Interviewer: Which surface of the target does this binder cover?

Designer: It covers a patch of strands and loops, with a little helix at one edge, on the Rieske domain of the glycine betaine monooxygenase oxygenase subunit from Pseudomonas aeruginosa. All structures and binding effects here come from computational prediction, not from experiments.

Interviewer: The target sequence is: WLIAGMTCEIPAKGNFLTLQIGKNPVLVIRGAEGQVHAFHNVCRHRGSRLCVSEKGKVAKLVCPYHQWTYELDGRLLFAGTEMGADFDMKEYGLKPIQVKTAGGYIFI

The starting nanobody, numbered sequentially rather than by an antibody scheme, is: QLQLVESGGGLVQAGGSLRLSCTASGSTYAMGWFRQGPGKEREFVAVIDFSDGSIYYVDSVKGRFTISRDNAKNTLYLQMNSLKSEDTAVYYCAALESLDAYRNYWGKGTRVTVSS

Modelled complex:
């Protein structure tokens, strides 16, 4: 487990922070029901960086390149580009990272 | 097959207003507006998630555009005020039919031209 930040840095729904762990960009975000999620900070379309800011607040996660749109829990809501016949949106949510909180700290 | 039909596009002077409509042929979980300007890639404009009523806008339209829905008519609206030349684009309606859908549905688009 590594410390990703403090819980007070993401106090409200949609608050997020980003960090780099080795080669892995990480997104940590407060979910709609108050839970803390962590994801690879990588859009599933072409692997671009999803959130470029170090911190912020959003109601939805929108990739800046091809506008793939994700719910705060990582589900894909809109794939803004043409996809092949065997594409299934349900398989293209953000990749989760195991996360827990303890003592006011966020661990990943 | 869910079908989406946009309307309300046209020519308007800068500073003017337009309201776009998108009528869906069936139920939807979330709907949104995207646009594609001349020589540009399609970009996100706004989304409404019907499960919790949450709404999100791209920064460039916040305070000028309002997304809303008439449930009785199964129609999504985009009220566009204080239009700028950079808002010139084909506007597309998009929908997610349900959480188990394998693809989005897209309308054919409606053209908005903002003249100065």
């Amino acid at each position: 487990w590594l410390i990703a930040g403090m819980t007070c840095e993401i106090p409200a729904k949609g608050n997020f922070l980003t960090l780099q762990i080795g080669k892995n960009p990480v997104l940590v975000i407060r979910g709609a029901e108050g839970q803390v999620h962590a994801f690879h900070n990588v859009c599933r379309h072409r692997g671009s960086r999803l959130c470029v800011s170090e911190k912020g607040k959003v109601a939805k996660l929108v990739c800046p390149y091809h506008q793939w749109t994700y719910e705060l829990d990582g589900r894909l809501l809109f794939a803004g580009t043409e996809m092949g016949a065997d594409f299934d949106m349900k398989e293209y949510g953000l990749k989760p990272i195991q996360v827990k909180t303890a003592g006011g700290y966020i661990f990943i | 097959q869910l079908q989406l039909v946009e309307s309300g596009g046209g020519l308007v002077q800068a500073g003017g207003s337009l309201r776009l409509s998108c009528t869906a042929s069936g139920s939807t979980y979330a709907m949104g507006w995207f646009r594609q300007g001349p020589g540009k890639e399609r970009e996100f404009v706004a989304v409404i998630d019907f499960s919790d009523g949450s709404i999100y806008y791209v920064d460039s339209v916040k305070g000028r555009f309002t997304i809303s829905r008439d449930n009785a008519k199964n129609t999504l609206y985009l009220q566009m005020n204080s239009l700028k030349s950079e808002d010139t684009a084909v506007y597309y309606c998009a929908a997610l039919e349900s959480l188990d859908a394998y693809r989005n549905y897209w309308g054919k688009g409606t053209r908005v031209t903002v003249s100065s």

The binder's Val47 rests against the target's Phe78. Say whether V47F raises binding.

Designer: It doesn't; predicted binding is flat. The ring also reaches the target's Lys60 and Thr69, but nearby contacts are lost, which may cancel the gain. The starting design remains the reference, meaning the best so far, on which each substitution is made.

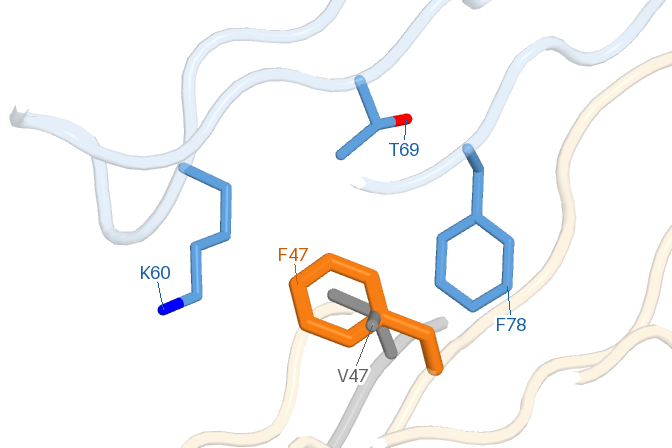
V47F beside target Lys60, Thr69 and Phe78, with the old side chain gray, the new one orange and target residues blue. Throughout, dashed lines are the polar contacts of just the one model drawn; the text goes by what most predictions agree on, which may be fewer bonds.

Interviewer: The binder's Met31 only grazes target Phe78. Does M31F make this a weaker binder?

Designer: Yes, it is predicted to be weaker, so Met31 stays. The design cannot be placed confidently on the target, leaving no contacts to explain why.

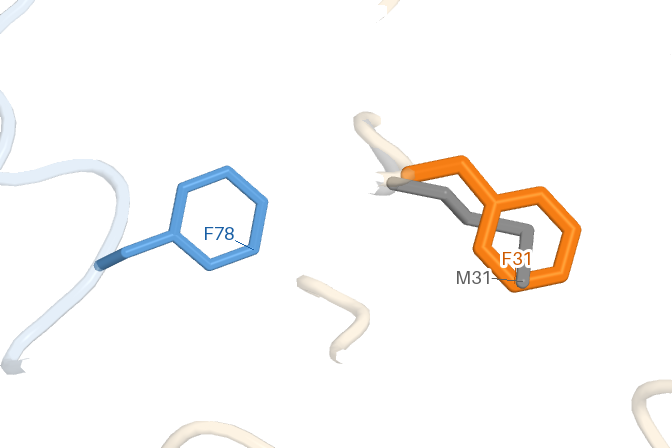
M31F with target Phe78.

Interviewer: The binder's Tyr102 lies against target Asp88 and shares a backbone hydrogen bond with Met89. What happens to binding if we go with Y102R?

Designer: It improves slightly in the prediction, and this design becomes the reference. Arginine keeps both contacts and adds a salt bridge to Asp88. Its positive charge also sits near the target's Lys90, which may limit the benefit.

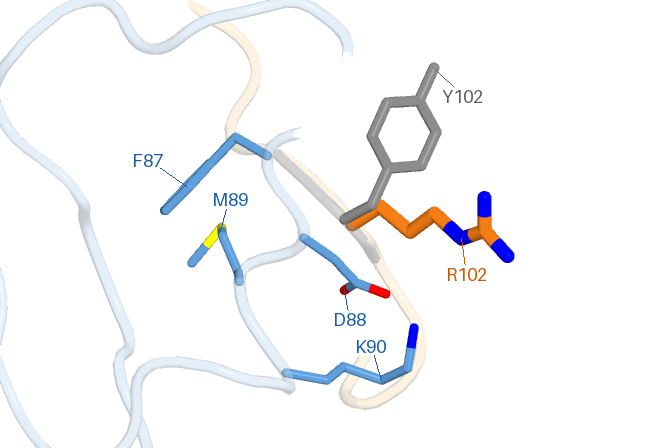
Y102R with target Phe87, Asp88, Met89 and Lys90.

Interviewer: With Arg102 in place, the binder's Met31 still just brushes target Phe78. Is binding preserved in the M31F variant now?

Designer: Yes, predicted binding is essentially preserved. Phenylalanine hardly reaches Phe78 either, so its bulk appears to add little to the interface. The reference keeps Met31.

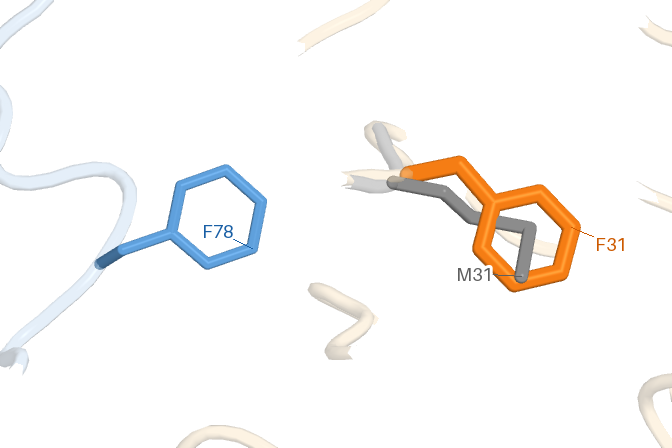
M31F in the Arg102 background, with target Phe78.

Interviewer: The binder's Leu99 leans on target Arg75. Does L99Y strengthen the binder's hold?

Designer: No, computed binding gets weaker, and Leu99 stays. Tyrosine keeps the contact and adds a hydrogen bond to Arg75, but the binder's Leu96 loses target Leu77, among other shifts. That rearrangement may cost more than the new bond provides.

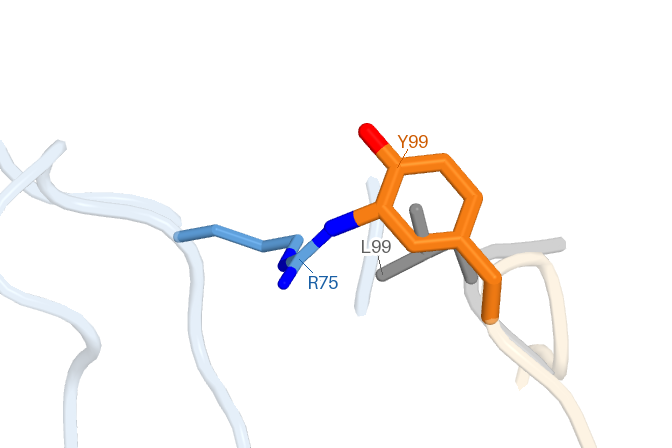
L99Y with target Arg75.

Interviewer: The binder's Arg102 has its salt bridge to target Asp88 and its backbone bond to Met89. Say whether R102P raises binding.

Designer: It doesn't; it lowers predicted binding, so Arg102 stays. Proline still touches Asp88 and keeps the backbone bond, but the salt bridge goes. Tyrosine also lacks that bridge at only a slight cost, so proline's restriction of the loop may contribute too.

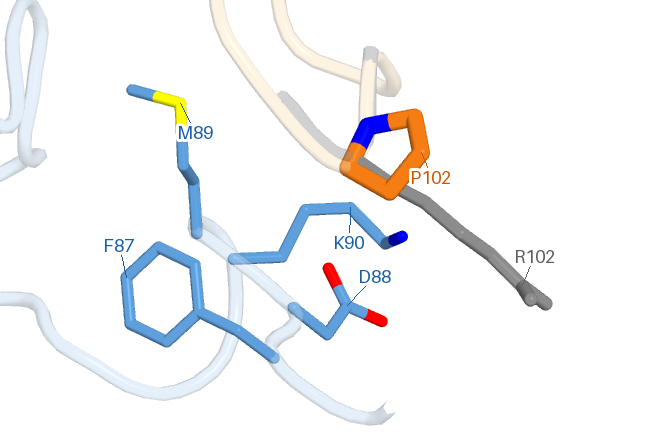
R102P with target Phe87, Asp88, Met89 and Lys90.

Interviewer: The binder's Asn104 hydrogen-bonds to the target backbone at Leu77 and Ala79, and sits against Phe78 and Met89. Does N104P make this a weaker binder?

Designer: Yes, far weaker by prediction, with no reliable bound arrangement. Asn104 stays. Its amide can both donate and accept hydrogen bonds, which suits exposed backbone, and proline's side chain can do neither. That is a likely cause.

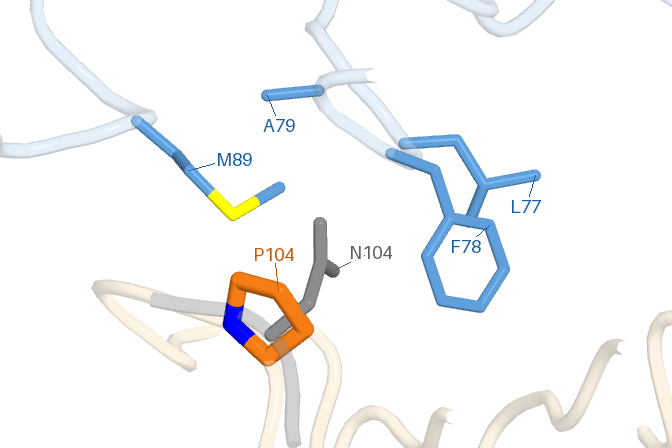
N104P with target Leu77, Phe78, Ala79 and Met89.

Interviewer: The binder's Ala101 makes only glancing contact with target Met89 and Lys90. What happens if we go with A101H?

Designer: Modelled binding gets weaker, and the reference is unchanged. The binder's placement becomes uncertain, so I can only suggest that the loop needs a small residue here to hold its shape.

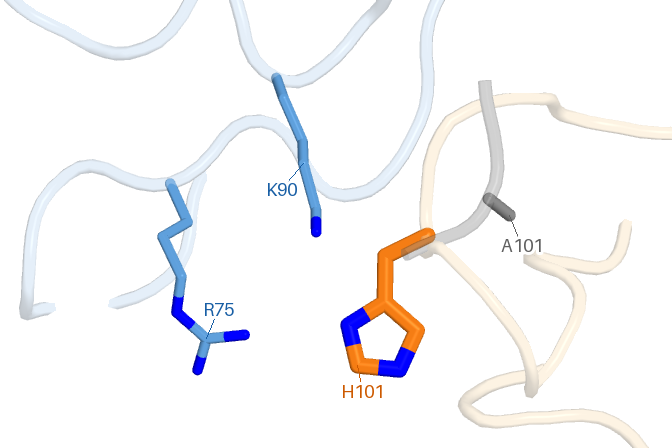
A101H with target Arg75 and Lys90.

Interviewer: The binder's Leu96 nestles against target Leu77 and Met89. Is binding preserved in the L96K variant?

Designer: Preserved and improved, according to the prediction, making this the new reference. Lysine keeps both contacts and adds a hydrogen bond to the backbone of target Leu76. Its long carbon chain probably stands in for leucine while its amine reaches a carbonyl. The binder's Tyr29 also engages target Glu71 and Leu77, which may be part of the gain.

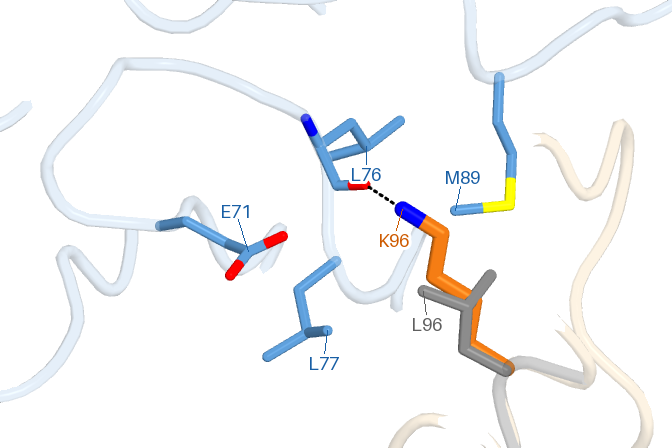
L96K with target Glu71, Leu76, Leu77 and Met89.

Interviewer: In this reference, the binder's Arg102 still pairs with target Asp88 and Met89. Does going back with R102Y strengthen the hold?

Designer: No, predicted binding stays roughly where it is. Tyrosine loses the salt bridge but keeps the Asp88 packing and the Met89 backbone bond, suggesting that the charge matters only a little. Arg102 is carried forward.

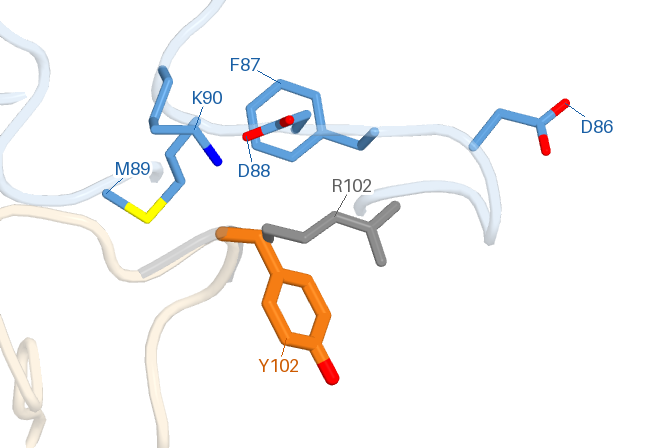
R102Y with the target stretch from Asp86 to Lys90.

Interviewer: The binder's Leu99 still touches target Arg75. Say whether L99Y raises binding alongside Lys96.

Designer: It doesn't; computed binding is flat, and Leu99 stays. Tyrosine lies against Arg75, this time without a hydrogen bond. The binder's residue 96 keeps its contact with target Leu77 here, which may be why the substitution is tolerated.

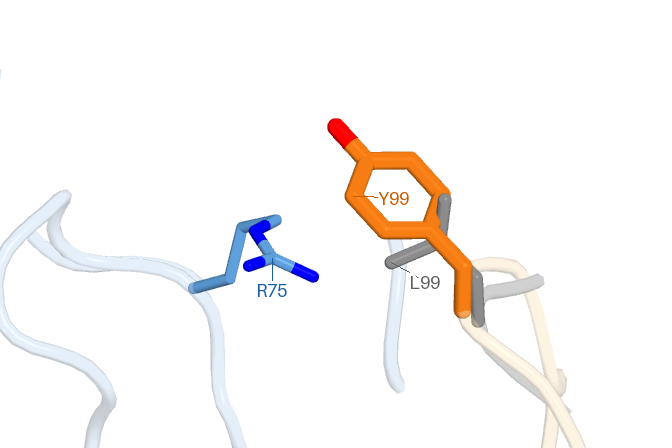
L99Y in the Lys96 background, with target Arg75.

Interviewer: The binder's Tyr29 now hydrogen-bonds to target Glu71 and rests on both it and Leu77. Does Y29A make this a weaker binder?

Designer: Yes, the prediction is far weaker, so Tyr29 stays. Alanine makes no consistent contact, and the binder's Phe44 loses its packing with target Val62 and its backbone bond to Gln67. The tyrosine may therefore help seat the whole nanobody.

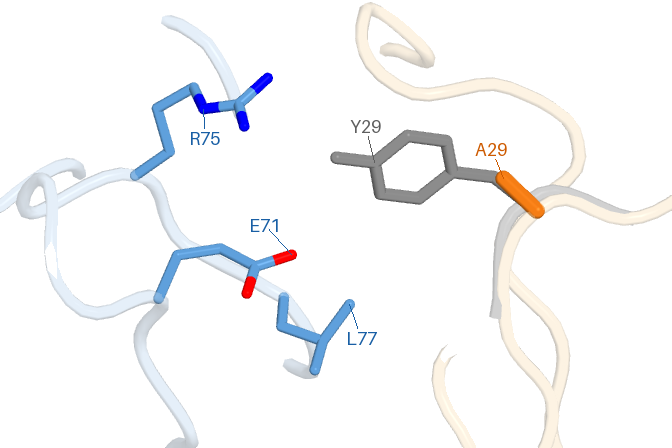
Y29A with target Glu71, Arg75 and Leu77.

Interviewer: The binder's Asn104 still bridges the backbone of target Leu77 and Ala79, beside Phe78 and Met89. What happens if we go with N104I?

Designer: Predicted binding gets much weaker, and no convincing complex emerges. Asn104 stays. Isoleucine is nonpolar like those neighbours, but its side chain cannot hydrogen-bond. Together with the proline result, that points to the amide as the important feature.

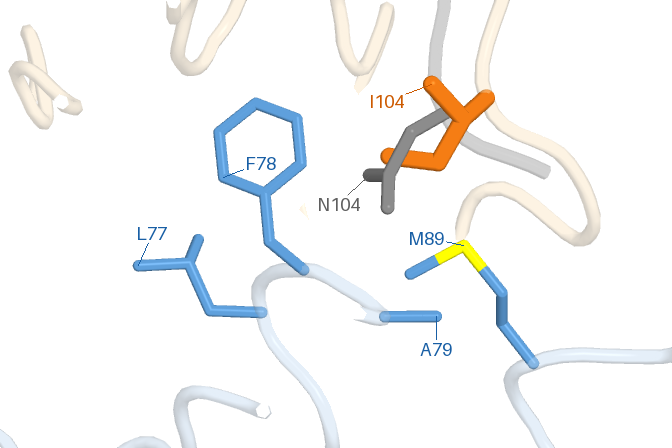
N104I with target Leu77, Phe78, Ala79 and Met89.

Interviewer: The binder's Ser54 hydrogen-bonds to target Lys60. Is binding preserved in the S54T variant?

Designer: No, it is slightly reduced in the model, and Ser54 stays. Threonine touches target Ala59 and Lys60 but loses the hydrogen bond, and a few contacts elsewhere go too. The added methyl group may turn the hydroxyl away from its partner.

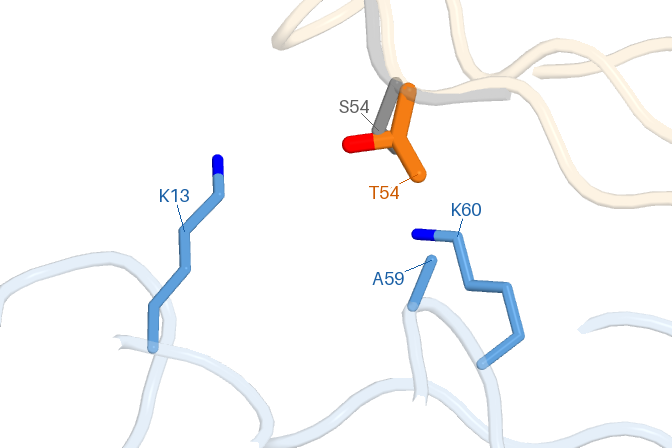
S54T with target Lys13, Ala59 and Lys60.

Interviewer: The binder's Ala101 scarcely reaches target Met89 and Lys90. Does A101I strengthen the hold?

Designer: No, expected binding gets far weaker, and the binder has no dependable position on the target. Ala101 stays. Histidine and isoleucine differ chemically but are both larger than alanine, so limited room in the loop is plausible, though no contacts confirm it.

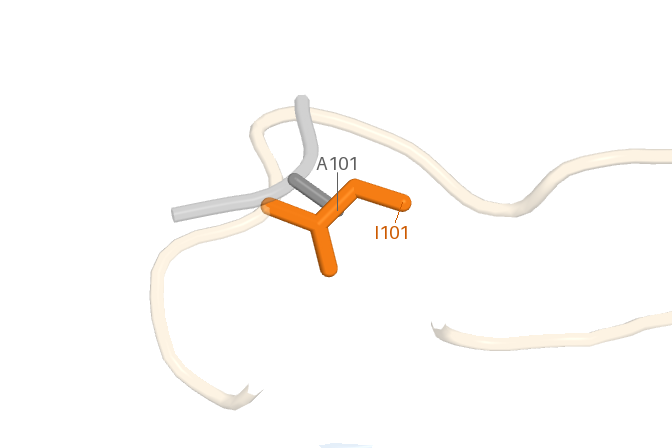
A101I, with no target residue close enough to be drawn.

Interviewer: The binder's Lys96 bonds to the backbone of target Leu76 and lies along Leu77 and Met89. Say whether K96V raises binding.

Designer: It doesn't; it lowers predicted binding sharply, so Lys96 stays. Valine keeps only Leu77, and the binder's Phe44 loses its backbone bond to target Gln67. Reach seems to matter: valine touches one of these partners, leucine also reaches Met89, and lysine adds the backbone bond.

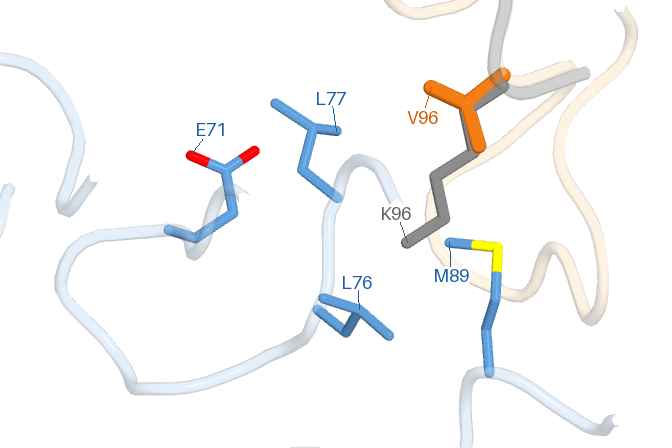
K96V with target Glu71, Leu76, Leu77 and Met89.

Interviewer: The binder's Tyr56 covers target Val58, Ala59, Lys60 and Val62. Does Y56M make this a weaker binder?

Designer: No, a stronger one by prediction, and it becomes the reference. Methionine touches the same residues, while the binder's Trp106 shifts from target Gly80 to Thr81. The contacts don't clearly explain the gain, although a flexible chain may fit this largely nonpolar patch better than a rigid ring.

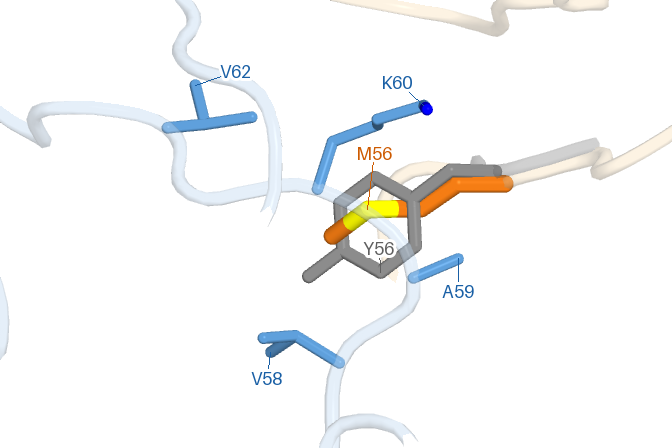
Y56M with target Val58, Ala59, Lys60 and Val62.

Interviewer: Which design comes out best overall?

Designer: The one combining Y56M, L96K and Y102R. It is predicted to bind far better than the starting design, with moderate confidence in the modelled interface.

Its sequence is: QLQLVESGGGLVQAGGSLRLSCTASGSTYAMGWFRQGPGKEREFVAVIDFSDGSIMYVDSVKGRFTISRDNAKNTLYLQMNSLKSEDTAVYYCAAKESLDARRNYWGKGTRVTVSS

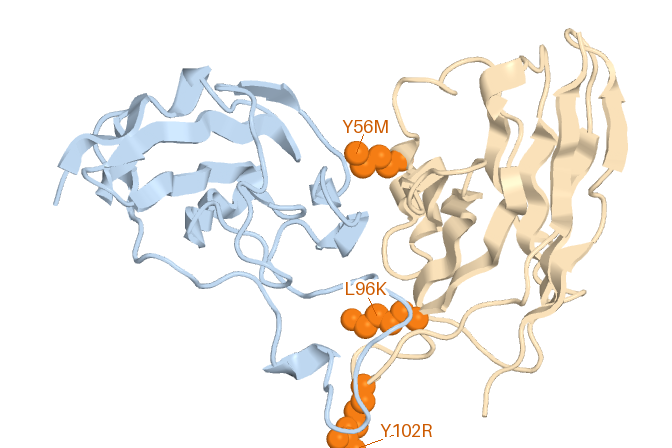
The whole final complex, with the target pale blue, the binder pale orange and the side chains changed by Y56M, L96K and Y102R as orange spheres.

Interviewer: What does this target want from a binder?

Designer: The predictions favor a binder that hydrogen-bonds to the target's backbone between Leu76 and Ala79 while covering the nonpolar side chains of Leu77, Phe78 and Met89. On the binder, that means the amide of Asn104, the long chain and amine of Lys96, and the ring and hydroxyl of Tyr29, which also engages target Glu71. The binder's Phe34, Val47 and Ala94 surround target Phe78, and its Phe44 meets target Val62 and Gln67, though of these only Val47 is varied here.

Around that core, they favor a flexible, nonpolar methionine at binder position 56, a serine at 54 to bond with target Lys60, and a small alanine at 101. Arginine at 102, opposite target Asp88, offers a slight advantage at most.

They argue against proline at 102, proline or isoleucine at 104, bulk at 101, and short side chains at 29 or 96. Larger aromatic rings at 31, 47 and 99 bring no predicted gain, even where they add contacts.